A cysteine at the foot of a surface loop marks the binding site on Prp, the ribosomal processing cysteine protease of Bacillales. A 74-residue minibinder covers this site and the adjoining helical surface with its first and third helices.

Target sequence: MIDVTISRNEAGLIHSFSISGHALFADRGKDIVCAGASAISVGAINAIHEMTGVVPETEIDYEEGLLRCVIPENLPAQEQEKIQVLLNGMYFQLKTIEEEYGRHIRITFKKQEVE

Starting binder: SKEERFREWRAVMTELAAAKVVLVAEYNDGEISLEEVERRLEEILEKHRESSSYKEGEAMANFFLAMLRAQEAQ

Backbone model:
Amino acid sequence: MIDVTISRNEAGLIHSFSISGHALFADRGKDIVCAGASAISVGAINAIHEMTGVVPETEIDYEEGLLRCVIPENLPAQEQEKIQVLLNGMYFQLKTIEEEYGRHIRITFKKQEVE
Amino acid sequence: SKEERFREWRAVMTELAAAKVVLVAEYNDGEISLEEVERRLEEILEKHRESSSYKEGEAMANFFLAMLRAQEAQ
Repeated sequence: MIDVTISRNEAGLIHSFSISGHALFADRGKDIVCAGASAISVGAINAIHEMTGVVPETEIDYEEGLLRCVIPENLPAQEQEKIQVLLNGMYFQLKTIEEEYGRHIRITFKKQEVE
Repeated sequence: SKEERFREWRAVMTELAAAKVVLVAEYNDGEISLEEVERRLEEILEKHRESSSYKEGEAMANFFLAMLRAQEAQ
């Protein structure tokens, strides 16, 4: 199972996302979903940089096969708006895969628990 | 600089992400073996040997290969 987590901040804006999976329990077809999810997520990160100049925080953990991306805080409103369009676009592209291959990929939304 | 490190990250990750799409298609069509997938990923990583993102690229490639190895063992 490839797990996509998309986190929204208190304002409802996507603040970060992560993609992870367990290679040792791969079912047939998981390789295709992994390749597609990587292309969509890396492509979204590239587009953010190309279209806004913003450099997000990125991390890959080789033990868990984790890609994590965090958007900087306090961005100009114009750049934040562009990033939200790109990240929501990424979500709908990943959702297209989930609809056809739901046993290989799962998308979960989280929000910060701040009181 | 932060910008330079990120450009290096993009170069590695973009090439690997694109390669995975092509390699998974050729592998599943029976056109190449798992050994050939590994060799082609190693060639890409070698191009980025001096990159500040080499370790992250290696992690991405190794995860993909581990997944393919697990599928083949079934």

All structures and outcomes described here are computational predictions, and none has been checked by experiment. Each variant is built on and compared with the running best, initially the starting binder.

## Variant 1

Trp9His + Arg10Glu + Asn28Met is strongly disfavored by the calculation. Originally, binder Trp9 rests against target Ile45, Thr58 and Leu67, Arg10 forms a salt bridge with target Glu50, and Asn28 hydrogen-bonds to target Asp31. The variant cannot be placed reliably, so repulsion between the new glutamate and Glu50 is only one possible cause.

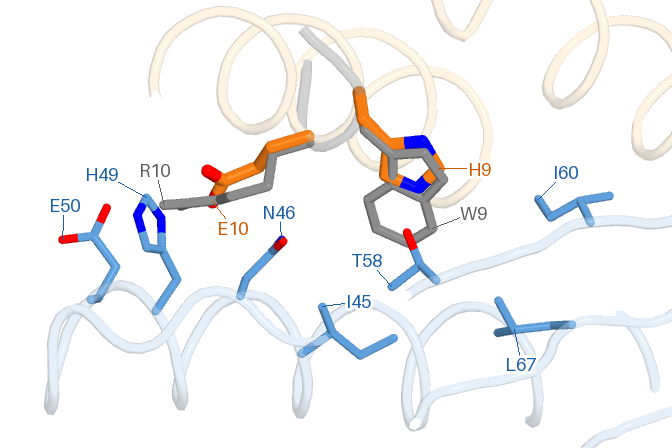
Arg10Glu + Trp9His overlaid on the earlier pose near target Ile45, Glu50 and Thr58, with old side chains gray, new ones orange and target residues blue. Here and below, any dashes link polar atoms that lie close in one sampled model; some don't hold up in repeat predictions, and the text doesn't count them.

## Variant 2

Ala59Lys + Met67Arg + Gln74Ile scores about level with the running best and is not retained. Binder residue 59 still meets target Tyr62. Arg67 keeps target Ala23 and Cys34 but trades Lys30 and Asp31 for Ala26. Binder residue 74 loses a hydrogen bond to the target backbone while Gln71 gains one, so the changes may offset each other.

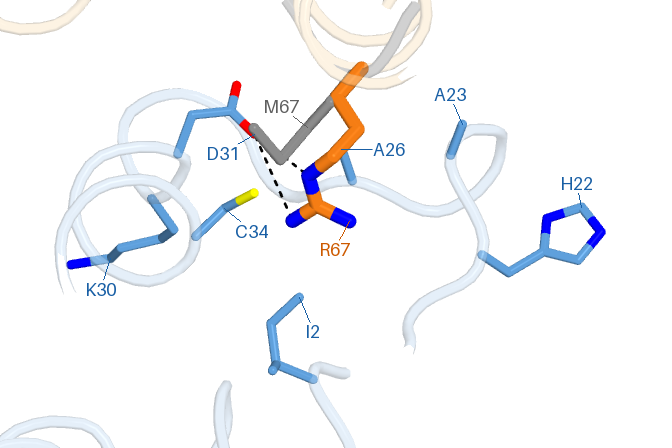
Met67Arg beside target Ala23, Ala26 and Cys34.

## Variant 3

For Val24Phe + Met67Gln, the predicted effect is strongly negative. No dependable binding geometry emerges. A phenyl ring may crowd target Asp31 and Ile32, where binder Val24 sits, and glutamine makes the contact with target Ala23 and Cys34 more polar.

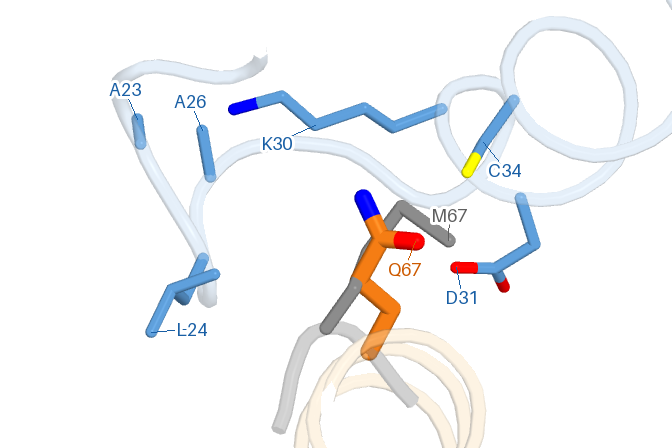
Met67Gln near target Ala23, Lys30, Asp31 and Cys34.

## Variant 4

With Arg10Thr + Met13Val + Ala59Arg, the modelled interface deteriorates. Binder Thr10 only grazes target Asn46, giving up arginine's hydrogen bonds to Asn46 and His49 and its salt bridge. Val13 keeps target Val42 but loses Ile60, while Arg59 stays against target Tyr62. Binder Trp9 and Thr14 also lose hydrogen bonds, suggesting a looser fit of the first helix.

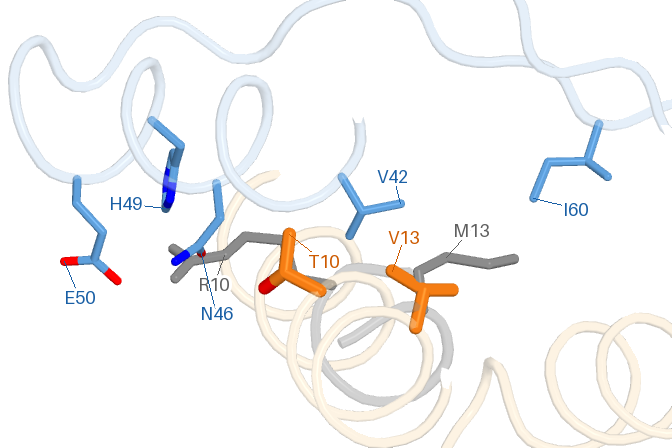
Arg10Thr + Met13Val facing target Val42, Asn46, His49, Glu50 and Ile60.

## Variant 5

Trp9Ser + Ala17Thr + Met67Leu scores far below the running best. The binder's placement is uncertain. Removing the large Trp9 ring is a plausible cause, but cannot be separated from added bulk beside target Val42 or branching beside target Cys34.

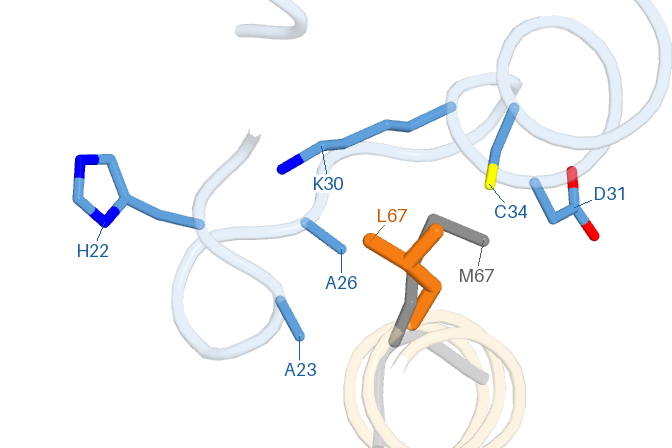
Met67Leu overlaid on the earlier pose near target Ala23 and Cys34.

## Variant 6

Trp9Phe + Arg10Ser + Ala70Ile is computed to be highly unfavorable. Without a reliable complex, the reasons are conjectural. Phenylalanine lacks the indole NH that can bond to target Thr58, serine cannot replace the salt bridge, and isoleucine enlarges the side chain facing target Leu24.

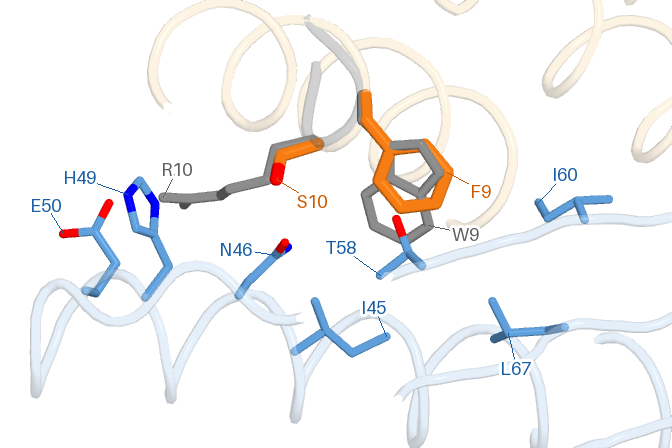
Arg10Ser + Trp9Phe overlaid on the earlier pose near target Asn46, Glu50 and Thr58.

## Variant 7

Phe6Gln has a strongly negative predicted effect. Binder Phe6 lies among target Ile45, His49, Val55 and Pro56. This substitution alone leaves the binding mode unresolved, suggesting that the ring anchors the helix in a largely nonpolar patch.

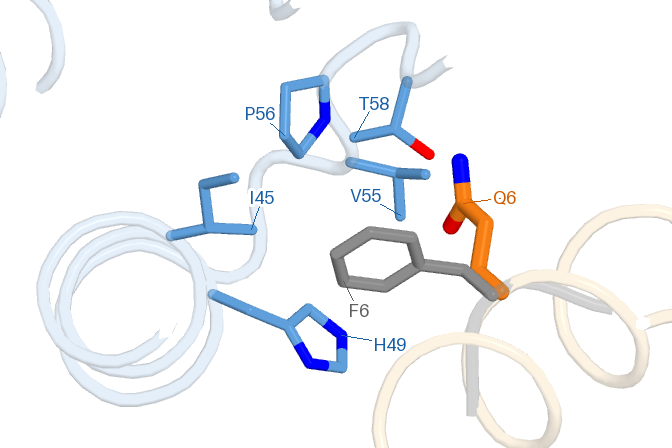
Phe6Gln overlaid on the earlier pose among target Ile45, His49, Val55 and Pro56.

## Variant 8

Phe6Leu + Leu68Ile is heavily disfavored. Again the model finds no convincing arrangement. Hydrophobicity alone may be insufficient at binder position 6, although the change at position 68, which adjoins target Asp31, could contribute.

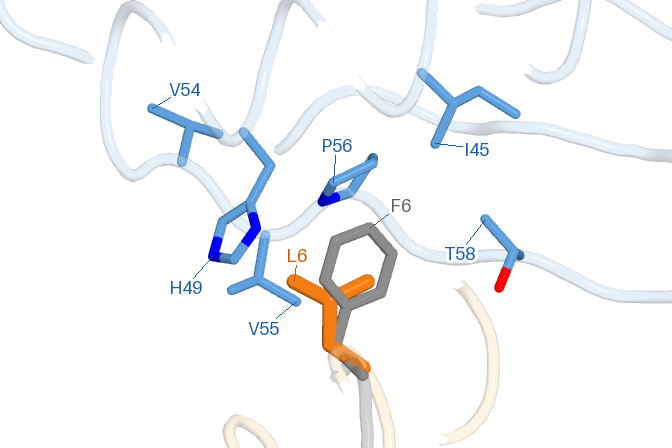
Phe6Leu overlaid on the earlier pose near target Ile45, His49 and Val55.

## Variant 9

With Phe64Lys, the modelled interface deteriorates sharply. Binder Phe64 only brushes target Asp31 and Cys34, whereas lysine forms a salt bridge with Asp31. However, binder Lys20 and Met67 lose packing against target Ala35 and Asp31, respectively, and binder Glu56 loses its hydrogen bond to the target Ile60 backbone. The new charge pair apparently comes at the expense of the surrounding fit.

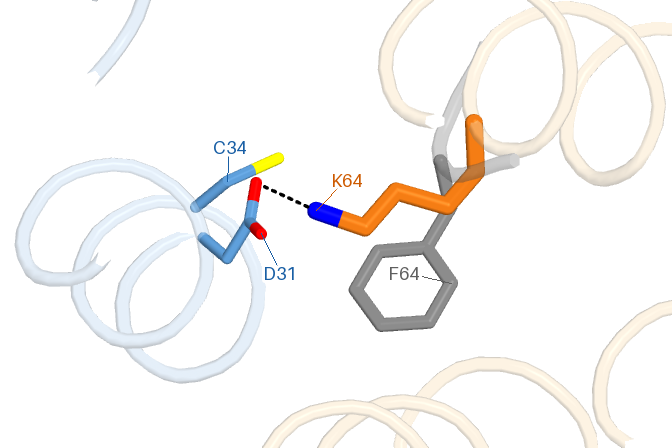
Phe64Lys beside target Asp31 and Cys34.

## Variant 10

Phe64Val is computed to be roughly neutral and is not carried forward. Valine makes no persistent target contact, and binder Trp9 and Glu56 each lose a hydrogen bond. The ring thus seems dispensable, which suggests that the preceding penalty comes from introducing lysine.

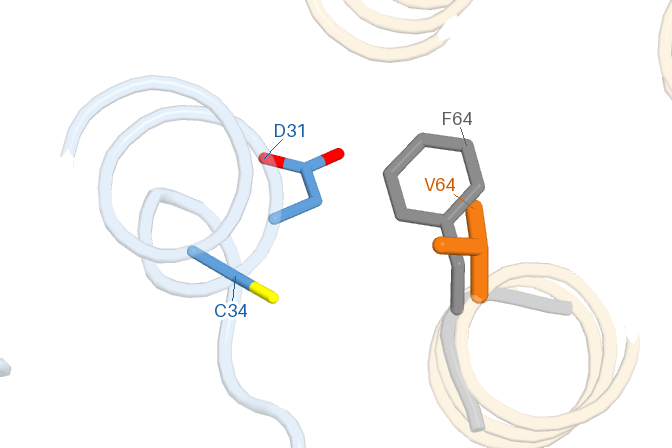
Phe64Val beside target Asp31 and Cys34.

## Variant 11

Phe6Thr + Arg10Ser scores far below the running best. No trustworthy complex results, plausibly because two small polar residues replace the binder ring and arginine that both lie against target His49.

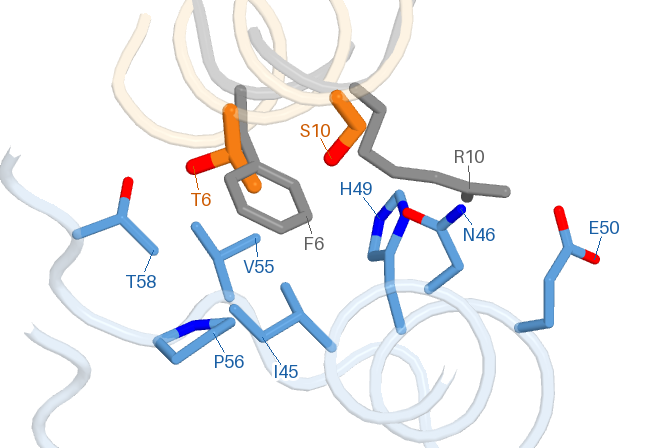
Phe6Thr + Arg10Ser overlaid on the earlier pose near target Ile45, His49 and Glu50.

## Variant 12

For Arg10Lys + Thr14Ser + Met67Ser, the predicted effect is negative. Binder Lys10 preserves the bonds to target His49 and Glu50 but loses the hydrogen bond to Asn46, while Ser14 keeps its own. Ser67 has no lasting contact with the target, and binder Gln74 releases the target Ala26 backbone. Losses on either helix could be responsible.

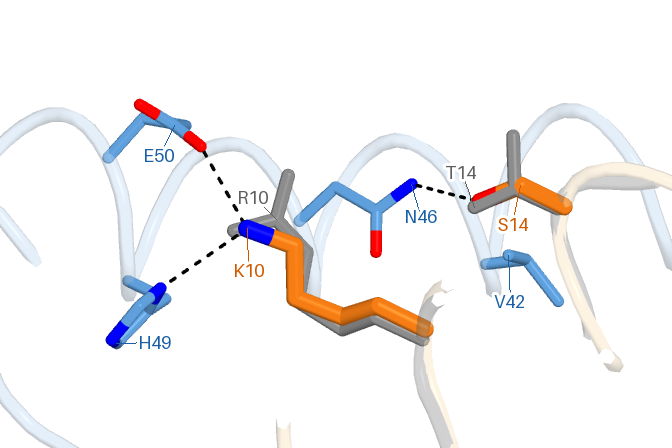
Arg10Lys + Thr14Ser facing target Asn46, His49 and Glu50.

## Variant 13

Glu56Gln + Phe63Leu is favored by the calculation and becomes the running best. Binder Gln56 keeps the hydrogen bond to the target Ile60 backbone and adds contact with Glu59, which may accept a neutral amide more readily than another carboxylate. Leu63 retains target Gly65 and exchanges Gly21 and Ala23 for Tyr62. Binder Met60 now reaches target Ile60, although Trp9 loses target Leu67. Neither substitution can be credited individually.

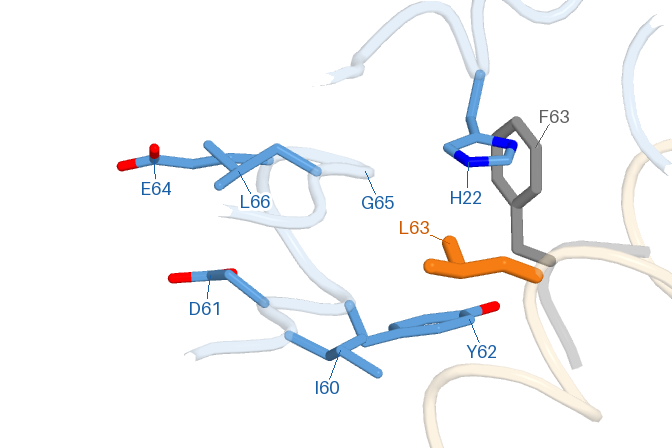
Phe63Leu near target Ile60, Tyr62 and Gly65.

## Variant 14

Gln71Arg is computed to be very unfavorable. The binder's hydrogen bond to target Asp31 becomes a salt bridge, but the arginine also lies against target Arg28. Repulsion there may outweigh the gain, particularly as binder Asn28 loses its bond to target Asp31 and Leu63 leaves target Tyr62.

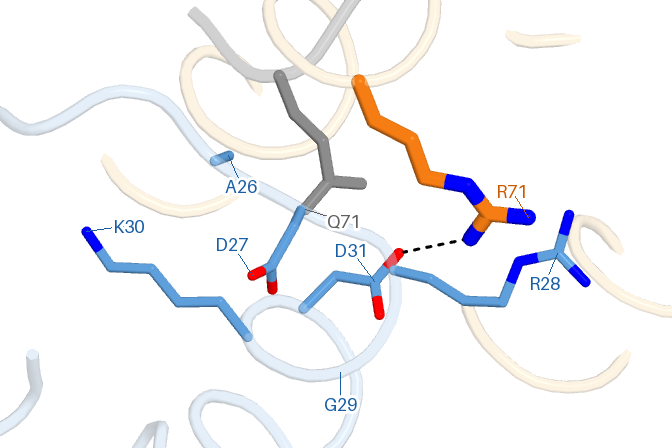
Gln71Arg near target Arg28 and Asp31.

## Variant 15

With Phe6Tyr + Gln71Phe + Gln74Asp, the modelled interface deteriorates greatly. Binder Tyr6 gains a hydrogen bond to target Asn46 but loses Ile45 and Pro56, while binder Arg10 loses both its hydrogen bonds, perhaps through competition from the hydroxyl. Phe71 leaves target Asp31 for Arg28, and Asp74 disengages from the target, so the penalty may be shared.

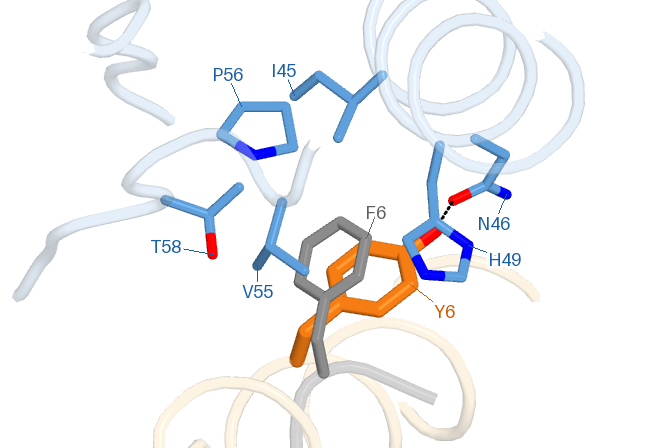
Phe6Tyr among target Ile45, Asn46, His49 and Val55.

## Variant 16

Leu63Tyr has a positive predicted effect and joins Glu56Gln in the running best. In place of leucine's contacts with target Tyr62 and Gly65, tyrosine lies against target Gly21, Ala23, Cys34, Glu64 and Leu66 and hydrogen-bonds to the Gly21 backbone. An aromatic ring with a polar tip appears to suit this site, filling space while satisfying a backbone group.

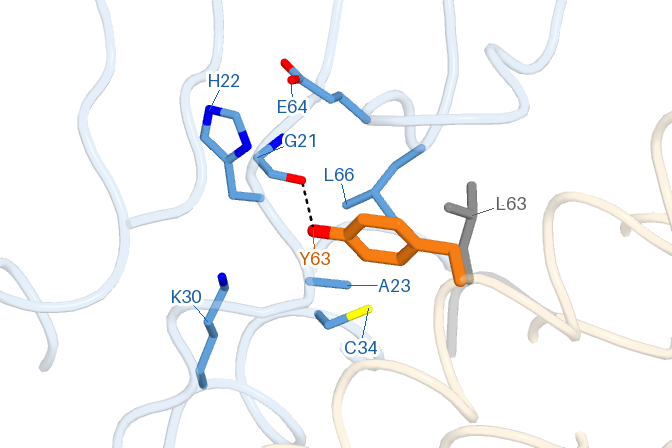
Leu63Tyr among target Gly21, Ala23, Cys34 and Leu66.

## Variant 17

Met67Ile leaves the prediction essentially unchanged, and the running best stands. Isoleucine touches the same target residues as methionine, namely Ala23, Lys30, Asp31 and Cys34, so either nonpolar shape seems adequate.

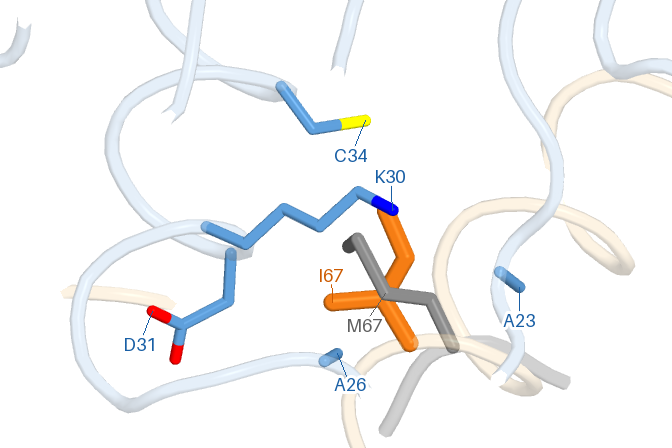
Met67Ile beside target Ala23, Lys30, Asp31 and Cys34.

## Variant 18

Lys20Arg is strongly disfavored by the calculation. Binder Lys20 rests on target Ala35 and hydrogen-bonds to Ser38, whereas arginine only skims them. New bonds from binder Asn28 to target Arg28 do not compensate. Since charge is conserved, the broader guanidinium group probably fits poorly.

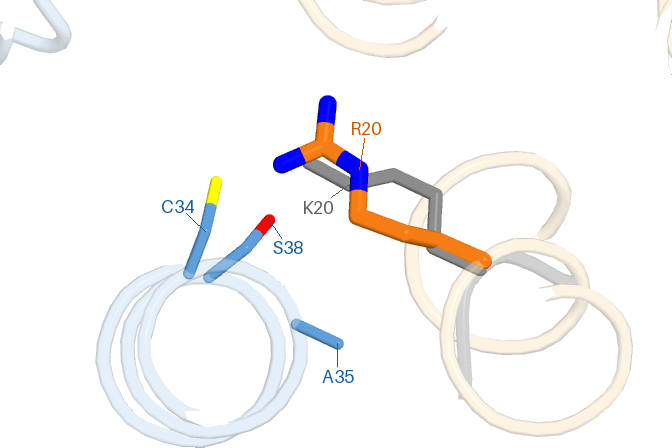
Lys20Arg facing target Cys34, Ala35 and Ser38.

## Variant 19

Met13Ile + Met67Ile + Gln71Glu scores above the running best and replaces it. Binder Ile13 keeps target Val42 and Ile60. Binder Ile67 and Ala70 gain target Ala26, and Glu71 and Gln74 gain target Asp27. Fuller coverage of this loop may help, but Glu71 also brings a like charge near target Asp31, so the contacts explain the result only partly. Met67Ile alone is neutral, pointing to the other substitutions or to the combination.

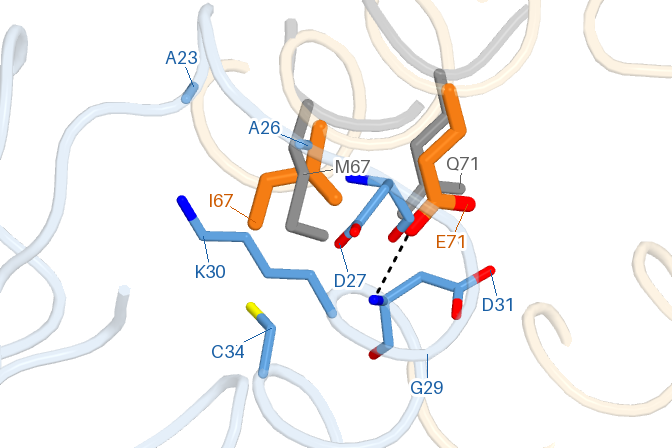
Gln71Glu + Met67Ile near target Ala26, Asp27, Asp31 and Cys34.

## The resulting design

The best design overall is variant 19, which carries Met13Ile + Glu56Gln + Phe63Tyr + Met67Ile + Gln71Glu. It scores far above the starting binder, and its interface is predicted with confidence.

Final binder: SKEERFREWRAVITELAAAKVVLVAEYNDGEISLEEVERRLEEILEKHRESSSYKQGEAMANYFLAILRAEEAQ

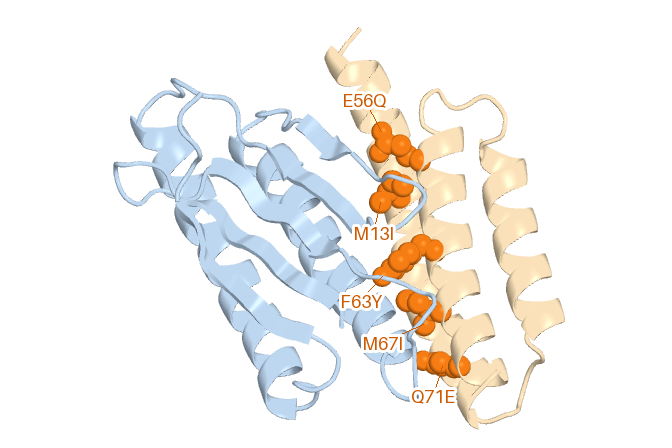
The final complex, with the target pale blue, the binder pale orange and side chains that differ from the start as orange spheres.

On the binder's first helix, the predictions favor keeping Phe6 and Trp9 against the nonpolar surface around target Ile45, Arg10 across target Asn46, His49 and Glu50, and Lys20 at target Ser38. Single substitutions support Phe6 and Lys20, whereas the evidence for Trp9 and Arg10 comes from combinations. Position 13 accommodates methionine or isoleucine, each spanning target Val42 and Ile60.

On the third helix, they favor tyrosine at position 63, bonded to the target Gly21 backbone, and methionine or isoleucine at 67 beside target Cys34. Binder Gln56 and Glu71 belong to favorable combinations but are not tested alone. The calculations argue against shrinking the first-helix anchors, placing arginine at 20, or introducing lysine at 64 or arginine at 71, where a salt bridge to target Asp31 comes with lost contacts elsewhere.